The target was the cell division protein SepF from Mycoplasmatota, possibly a single domain of it: MFGKKRKETKPKTLLTSFDLMQTKTVLSSDELLDLCDVILGGRALLANFERIPVAEANRMLAFLSGAVYALNGQVHQTGPHTFLFAGEKEYLDGTLKQYIEDVK

The starting antibody Fv, numbered sequentially along each chain, was: VH: EVQLQQSGPELVKPGASVKVSCKASGYTFTDYAIYWVKQNHGESLEWIAYIFPELDLAFYNQKFQGKATVTLDKSSSTAFMHLNSLTSEDSAVYYCARGLFRLRFWGQGTLVTVSA VL: QAVVTQESALTTSPGETVTLTCRSSTGAITEFHAVNWVQEKPDHLFSGLIGVTNKRLPGVPARFSGSLTGDKAVLTITGAQTEDEAIYFCALSGNALRVFGGGTKLTVL

The predicted pose of the binder on its target:
Amino acid sequence: MFGKKRKETKPKTLLTSFDLMQTKTVLSSDELLDLCDVILGGRALLANFERIPVAEANRMLAFLSGAVYALNGQVHQTGPHTFLFAGEKEYLDGTLKQYIEDVK
Amino acid sequence: EVQLQQSGPELVKPGASVKVSCKASGYTFTDYAIYWVKQNHGESLEWIAYIFPELDLAFYNQKFQGKATVTLDKSSSTAFMHLNSLTSEDSAVYYCARGLFRLRFWGQGTLVTVSA
Amino acid sequence: QAVVTQESALTTSPGETVTLTCRSSTGAITEFHAVNWVQEKPDHLFSGLIGVTNKRLPGVPARFSGSLTGDKAVLTITGAQTEDEAIYFCALSGNALRVFGGGTKLTVL
């Protein structure tokens, strides 16, 4: 099985990618660069855009998706206005994948 | 049909260890986490740990760090929970459940009684 | 330490709509808490009803629904039946919480 995770990565009371995930109800497009920094800093971002205009939300989505692309990550829509952004490394422990599947 | 079949009840003395098994069937074992839960005397529930079979990764509630160790055997589609250094406070019913965020299917429970 | 509070007991009658609530000591329950509702029937028979706040799980009767109302998570049973007599737990699994509520004993008379 390709991609098997190394055994030296071990749980203690350590936080998973899902536990470390930044959750945010976005209130203003002024938050864009702070949200991007979350993703670039190696945390998943789960963001709800219901409180801002659609055109503004789409611009933010495009920008954040670019950052995710640069990290070989994935963006997933988890609800009507809610999206999960994460780089490739954040998907390795399986918690984000399980969450994404379960919200479908 | 998805089923989680747990091992039978255990009556043990303080200081002993037990190993509870949870055999999964009716689905692809590696597609879902196995979640371990303790039901206390007052019927309250506490999560203990969960383990991802595909990744062989386990994550623990800090309260159970050092008390519980979860493992699995992919070839038999079976998850295990080992409880060590048992005291009367460990007397409870222990459950496995499939998944983390959609906890549809649960094992039948394993009663562990620690008696002096 | 987060405490998740549910009604200790509720009584309803067949055909009535009943709501069970789930509240967190740490603040409002949101979509980010990925709430599960699980049912315990006699002899420790557990099964899940609702996952990720509002998704009815496979094989669960349509009378069960999950939602968020105000600061609370809510399980609604629309048209309760006698077989719905059970203990119902909510579980929060997100936004830095992983904790079960104390459970609600529902009696259907």

Every structure and binding effect described here was predicted by computation, not measured.

## Variant 1: light-chain F32N

The binder was changed by light-chain F32N, and a large impairment of predicted binding followed. Light-chain Phe32 had rested against target Thr23, Lys24 and Leu46. The variant could not be placed reliably on the target, suggesting that a small polar amide was a poor substitute for the ring. The starting design remained the running best.

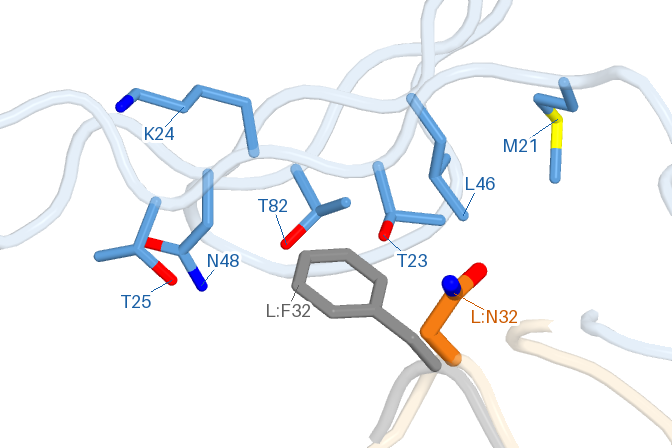
Light-chain F32N laid onto the earlier design's pose, with the old side chain gray, the new one orange and target residues, including Thr23, Lys24 and Leu46, blue. Only one of the repeated predictions is pictured each time, with dashes for its possible hydrogen bonds; the description keeps to bonds found in a majority of the models.

## Variant 2: heavy-chain R102K, light-chain E31I

The variant with heavy-chain R102K and light-chain E31I was compared with the running best, and its predicted binding was judged better. Heavy-chain Lys102 lay against target Asp102, as the arginine had, and added a hydrogen bond to its backbone. Light-chain Ile31 traded the glutamate's hydrogen bonds to target Asn48 and Thr82 for packing against Asn48, which light-chain Phe32 now also reached.

Either change may have outweighed the accompanying loss of a salt bridge between light-chain Arg98 and target Asp19. Both were carried forward.

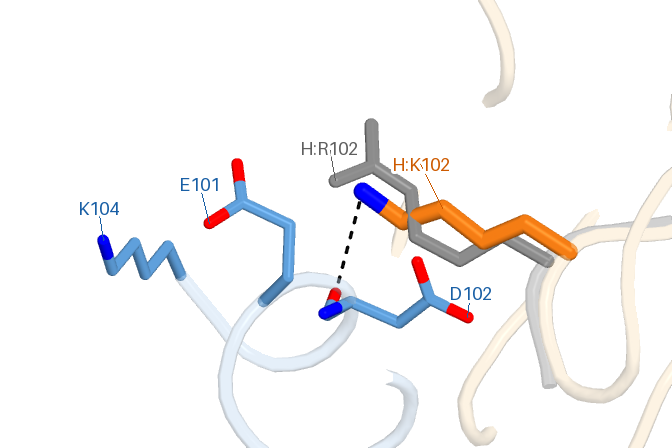
Heavy-chain R102K beside target Glu101, Asp102 and Lys104.

## Variant 3: heavy-chain F59S, light-chain F32N

When heavy-chain F59S and light-chain F32N were introduced, the modelled complex was far weaker. Heavy-chain Ser59 gave up packing against target Thr16 and Asp93 for a hydrogen bond to Asp19. Light-chain Asn32 still met target Thr23 and bonded to Thr25, but lost Lys24, Leu46 and Asn48. New polar contacts apparently could not replace the surface that the rings had covered, and neither change was kept.

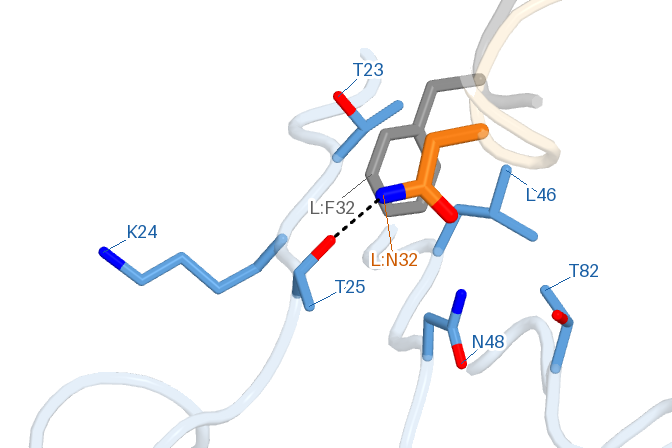
Light-chain F32N among target Thr23, Lys24, Thr25, Leu46 and Asn48.

## Variant 4: light-chain V52W

With light-chain V52W, predicted affinity fell sharply. The valine had fitted against target Asp102 and Val103, whereas tryptophan reached Phe18 and Tyr99 and hydrogen-bonded to Asp102. The binder shifted, and heavy-chain Tyr50, Leu57 and Phe59 lost their respective packing against target Thr95, Asp93 and Thr16. The bulky indole probably made its local gains at the heavy chain's expense, so valine stayed.

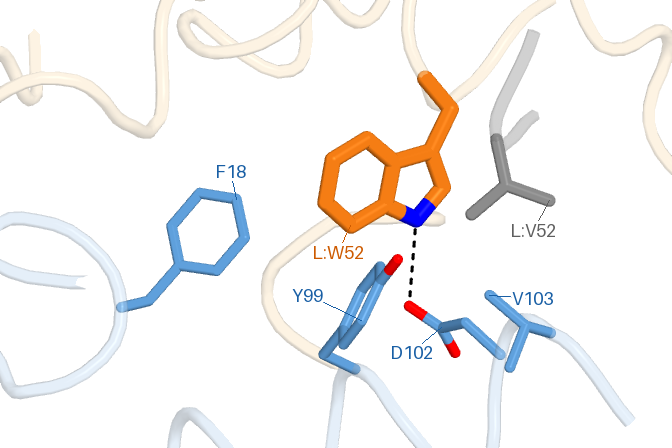
Light-chain V52W with target Phe18, Tyr99, Asp102 and Val103.

## Variant 5: light-chain K55L and S93R

Light-chain K55L with S93R gave what was predicted to be a much worse binder. Light-chain Lys55 had only grazed target Val103 and Lys104, and light-chain Ser93 had scarcely met target Phe18. No dependable pose emerged for the variant. A long, charged arginine may have lacked room near Phe18, but the effects of the changes could not be separated, and both were dropped.

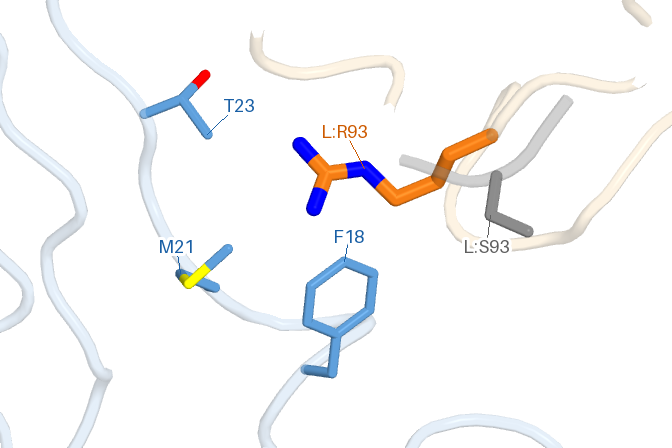
Light-chain S93R near target Phe18, Met21 and Thr23.

## Variant 6: heavy-chain F52L, light-chain F32W

The binder received heavy-chain F52L and light-chain F32W, and computed binding was severely impaired. Heavy-chain Phe52 had covered target Gly94 and Thr95, while light-chain Phe32 had occupied the patch around target Leu46. The new arrangement was too uncertain to read. Tryptophan may have been too large for that patch, though the leucine could also have contributed. The running best was unchanged.

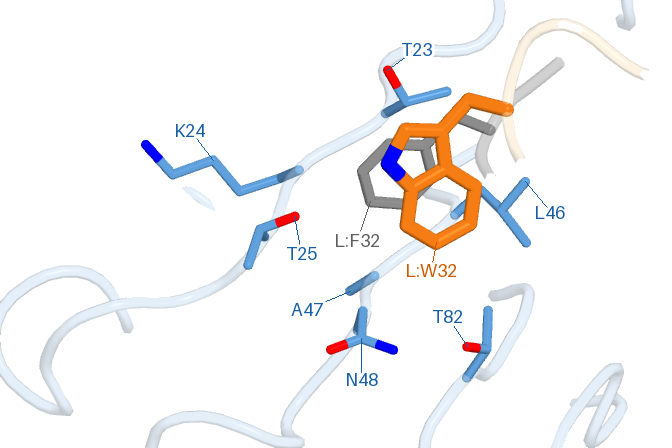
Light-chain F32W with target Thr23, Lys24, Leu46 and Asn48.

## Variant 7: heavy-chain Y32K

Set against the running best, the heavy-chain Y32K variant was predicted to bind far better. The tyrosine had brushed target Gln98, and lysine made only glancing contact with Gln98 and Asp102, so direct contacts did not explain so large a gain. Attraction to the acidic Asp102 was a plausible cause, since opposite charges interact without close packing. This variant became the running best.

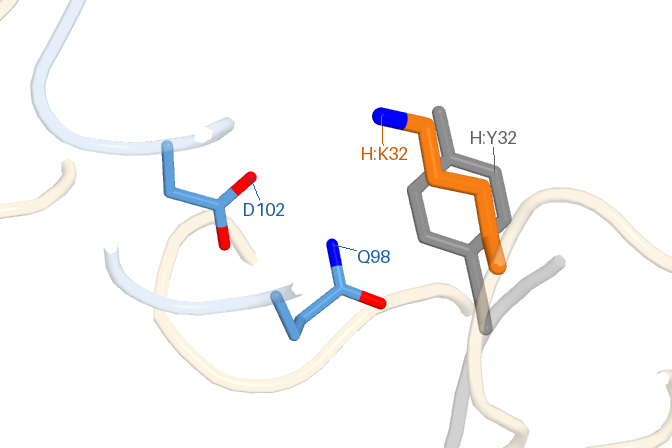
Heavy-chain Y32K beside target Gln98 and Asp102.

## Variant 8: light-chain A96H

When light-chain A96H was introduced, the predicted complex was weaker. Alanine had made marginal contact with target Asp19, and histidine formed a hydrogen bond to that residue's backbone. The contacts did not account for the loss, although in general a new hydrogen bond must repay the cost of stripping water from both partners. Alanine was retained.

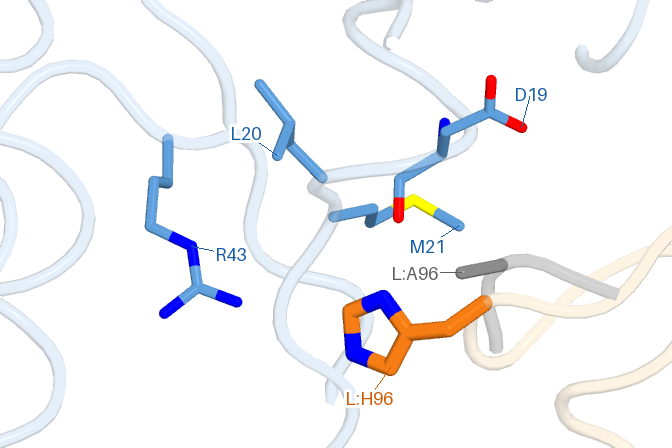
Light-chain A96H near target Asp19, Leu20, Met21 and Arg43.

## Variant 9: light-chain I31L and F32Y

With light-chain I31L and F32Y, computed affinity dropped steeply. Light-chain Ile31 had leaned on target Asn48, but leucine found no lasting contact. Light-chain Tyr32 still packed against target Thr23 and Leu46 and hydrogen-bonded to Thr25 and the Lys24 backbone, yet it too lost Asn48. This region seemed sensitive to exact shape, even under conservative changes, and the pair was discarded.

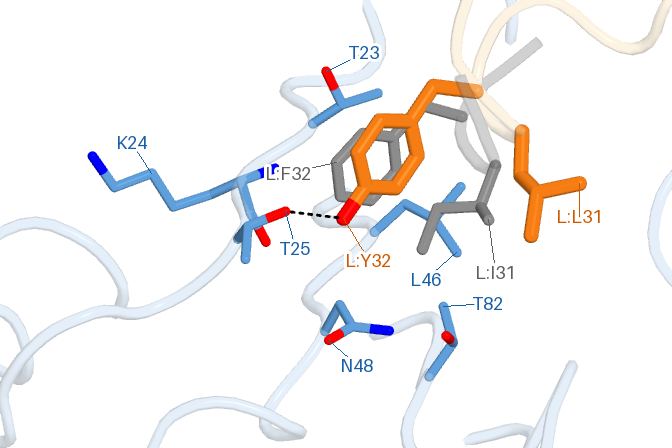
Light-chain F32Y and I31L with target Thr23, Lys24, Thr25, Leu46 and Asn48.

## Variant 10: heavy-chain F52I and L55V

Heavy-chain F52I with L55V yielded a design expected to bind better. Heavy-chain Ile52 preserved the ring's contacts with target Gly94, Thr95 and Gln98, while heavy-chain Val55 only skimmed target Asp93, where leucine had packed.

Elsewhere, the heavy-chain Asp31 backbone hydrogen-bonded to target Gln98, heavy-chain Glu54 met target Lys97, and light-chain Lys55 bonded to the backbone of target Val103. The smaller side chains may together have let other residues settle closer. Both changes entered the running best.

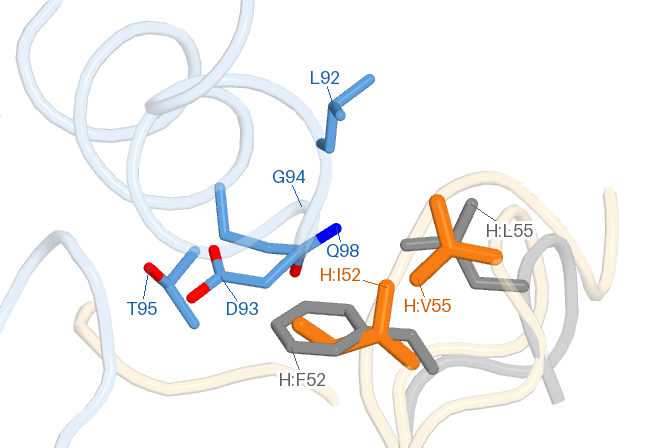
Heavy-chain F52I and L55V beside target Leu92, Asp93, Gly94, Thr95 and Gln98.

## Variant 11: heavy-chain K102N

The binder was changed by heavy-chain K102N, with essentially no net effect on predicted binding. Asparagine kept the lysine's packing and hydrogen bond with target Asp102 and added a bond through its own backbone, while light-chain Lys55 lost its bond to target Val103. Gain and loss may have cancelled, and a positive charge seemed dispensable here. Lysine stayed in the running best.

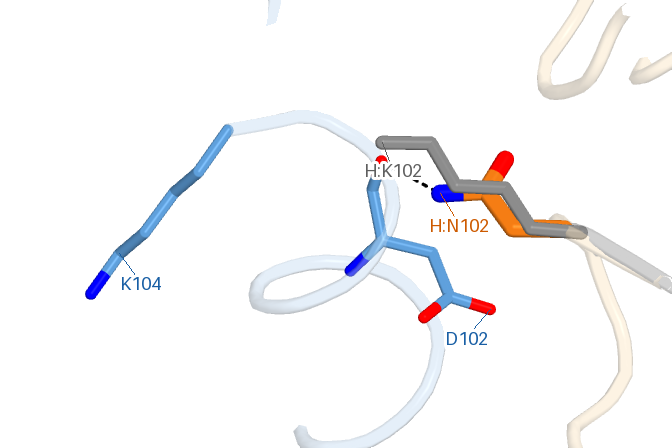
Heavy-chain K102N with target Asp102 and Lys104.

## Variant 12: heavy-chain I52T and F59Y

Compared with the running best, the variant carrying heavy-chain I52T and F59Y was judged worse in predicted binding. Threonine surrendered the isoleucine's packing against target Gly94, Thr95 and Gln98. Tyrosine kept the phenylalanine's contacts with target Thr16 and Asp93 and bonded to the Asp93 backbone, but also lost Thr95. Reduced nonpolar cover around Thr95 was a likely cost, and neither change was adopted.

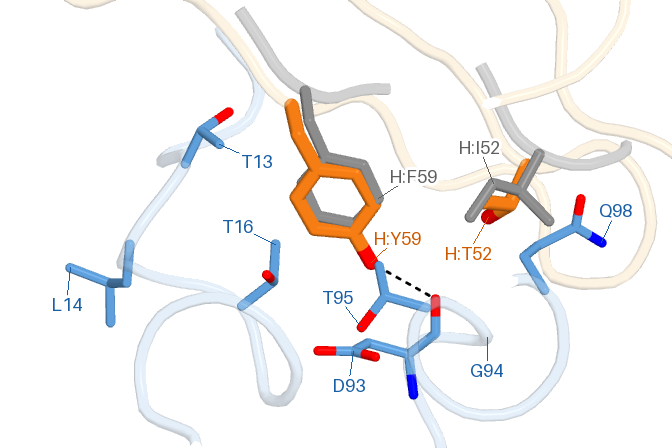
Heavy-chain F59Y and I52T among target Thr16, Asp93, Gly94, Thr95 and Gln98.

## Variant 13: heavy-chain L57V and F59Q

When heavy-chain L57V and F59Q were introduced, the modelled complex was about as tight as before. Valine met target Asp93 as leucine had. Glutamine kept target Thr16 and exchanged the ring's packing against Asp93 and Thr95 for hydrogen bonds to Asp19 and the Leu14 backbone. The trade appeared roughly even, and the running best stood.

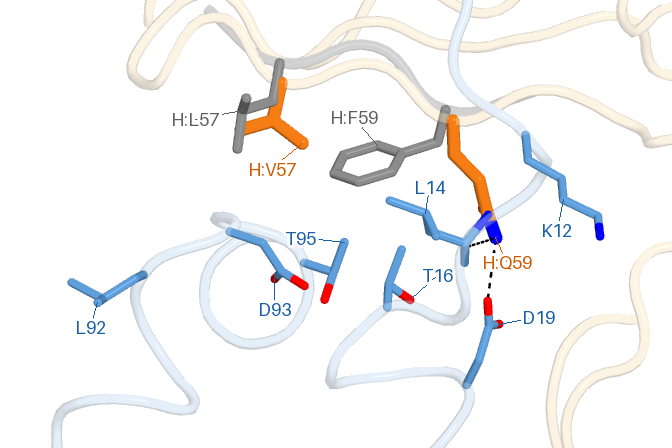
Heavy-chain F59Q and L57V near target Leu14, Thr16, Asp19, Asp93 and Thr95.

## Variant 14: heavy-chain F101S, light-chain R98H

With heavy-chain F101S and light-chain R98H, expected affinity fell a long way. Heavy-chain Phe101 had nestled among target Phe18, Gln98, Tyr99 and Asp102, a site that serine hardly reached. Light-chain His98 engaged target Asp19, whereas the arginine had only grazed Phe18.

The binder moved, and heavy-chain Asp31, Tyr50 and Ile52 lost contacts with target Gln98, Thr95 and Gly94, respectively. Loss of an aromatic anchor was a plausible explanation, although neither change was tested alone. Both were rejected.

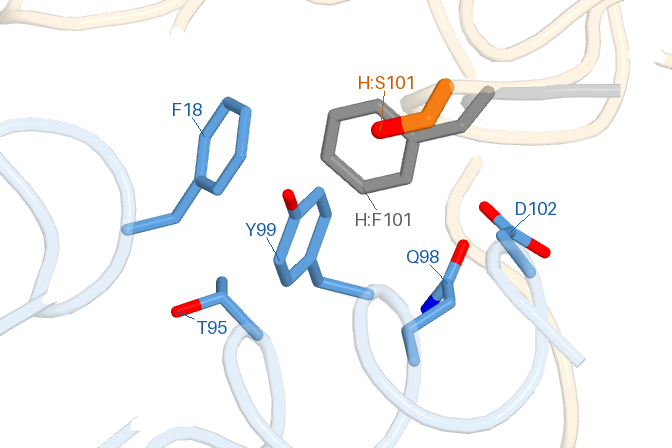
Heavy-chain F101S with target Phe18, Thr95, Gln98, Tyr99 and Asp102.

## Variant 15: light-chain V52I

Light-chain V52I was predicted to be a roughly neutral change. Isoleucine held the valine's contacts with target Asp102 and Val103 and extended to Tyr99, while light-chain Lys55 gained packing against target Val103. The site evidently had room for an extra methylene group, but the added contact brought no clear benefit, so valine remained.

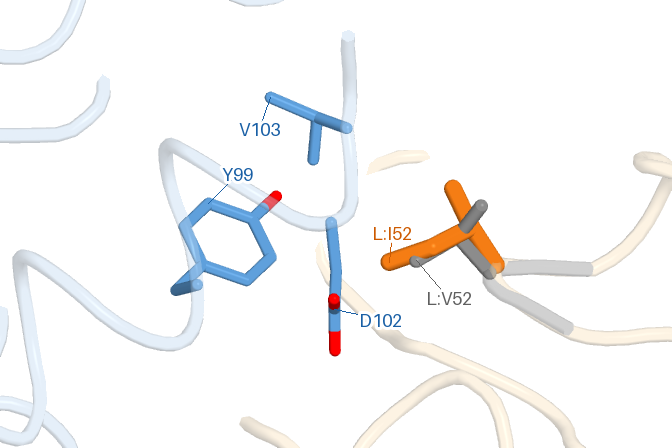
Light-chain V52I beside target Tyr99, Asp102 and Val103.

## Variant 16: light-chain G94P

The binder was altered by light-chain G94P, and a large loss of predicted binding followed. Glycine had lightly touched target Phe18, and proline made no stable target contact. Light-chain Asn95 also lost its hydrogen bond to target Thr23, and light-chain Phe32 came away from target Asn48. Proline restricts the backbone and may have prevented a loop shape that glycine allowed. The change was not kept.

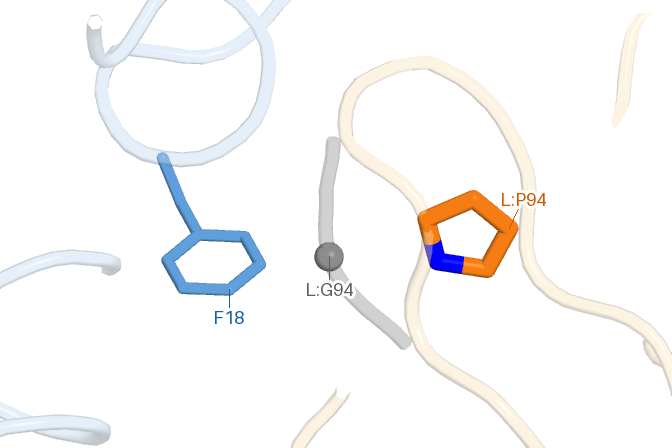
Light-chain G94P near target Phe18.

## The overall best design

The overall best was variant 10, which carried heavy-chain Y32K, F52I, L55V and R102K together with light-chain E31I: VH: EVQLQQSGPELVKPGASVKVSCKASGYTFTDKAIYWVKQNHGESLEWIAYIIPEVDLAFYNQKFQGKATVTLDKSSSTAFMHLNSLTSEDSAVYYCARGLFKLRFWGQGTLVTVSA VL: QAVVTQESALTTSPGETVTLTCRSSTGAITIFHAVNWVQEKPDHLFSGLIGVTNKRLPGVPARFSGSLTGDKAVLTITGAQTEDEAIYFCALSGNALRVFGGGTKLTVL

It was predicted to bind far better than the starting design. Its confidently modelled interface included salt bridges from heavy-chain Lys32 to target Asp102 and from heavy-chain Glu54 to target Lys97.

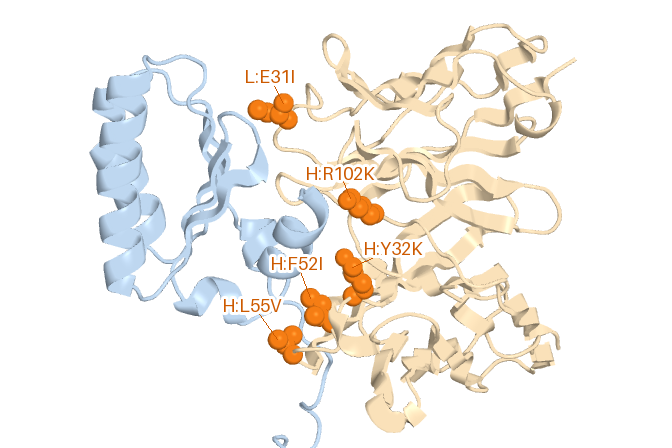
The whole final complex, with the target pale blue, the binder pale orange and the side chains that differ from the start as orange spheres.

## What the predictions favored

The predictions favored phenylalanine at light-chain position 32, against target Thr23, Lys24, Leu46 and Asn48, and at heavy-chain position 101, among target Phe18, Gln98, Tyr99 and Asp102. Every variant replacing either ring fared far worse, though only light-chain F32N was tested alone.

Around these, compact nonpolar side chains did well: heavy-chain Ile52 over target Gly94 and Thr95, light-chain Ile31 on target Asn48, and valine or isoleucine at light-chain position 52 beside target Val103. Near target Asp102, lysine at heavy-chain position 32 gave the clearest gain from a single change, while heavy-chain position 102 accepted lysine or asparagine, each bonding to the target backbone.

The predictions disfavored tryptophan at light-chain position 52, proline at light-chain position 94, histidine at light-chain position 96, and the light-chain K55L and S93R pair. No variant that gained a polar contact with target Asp19 or Thr25 improved on the running best. Overall, they favored keeping the aromatic anchors and loop shapes intact while adding complementary charge at the edge of the interface.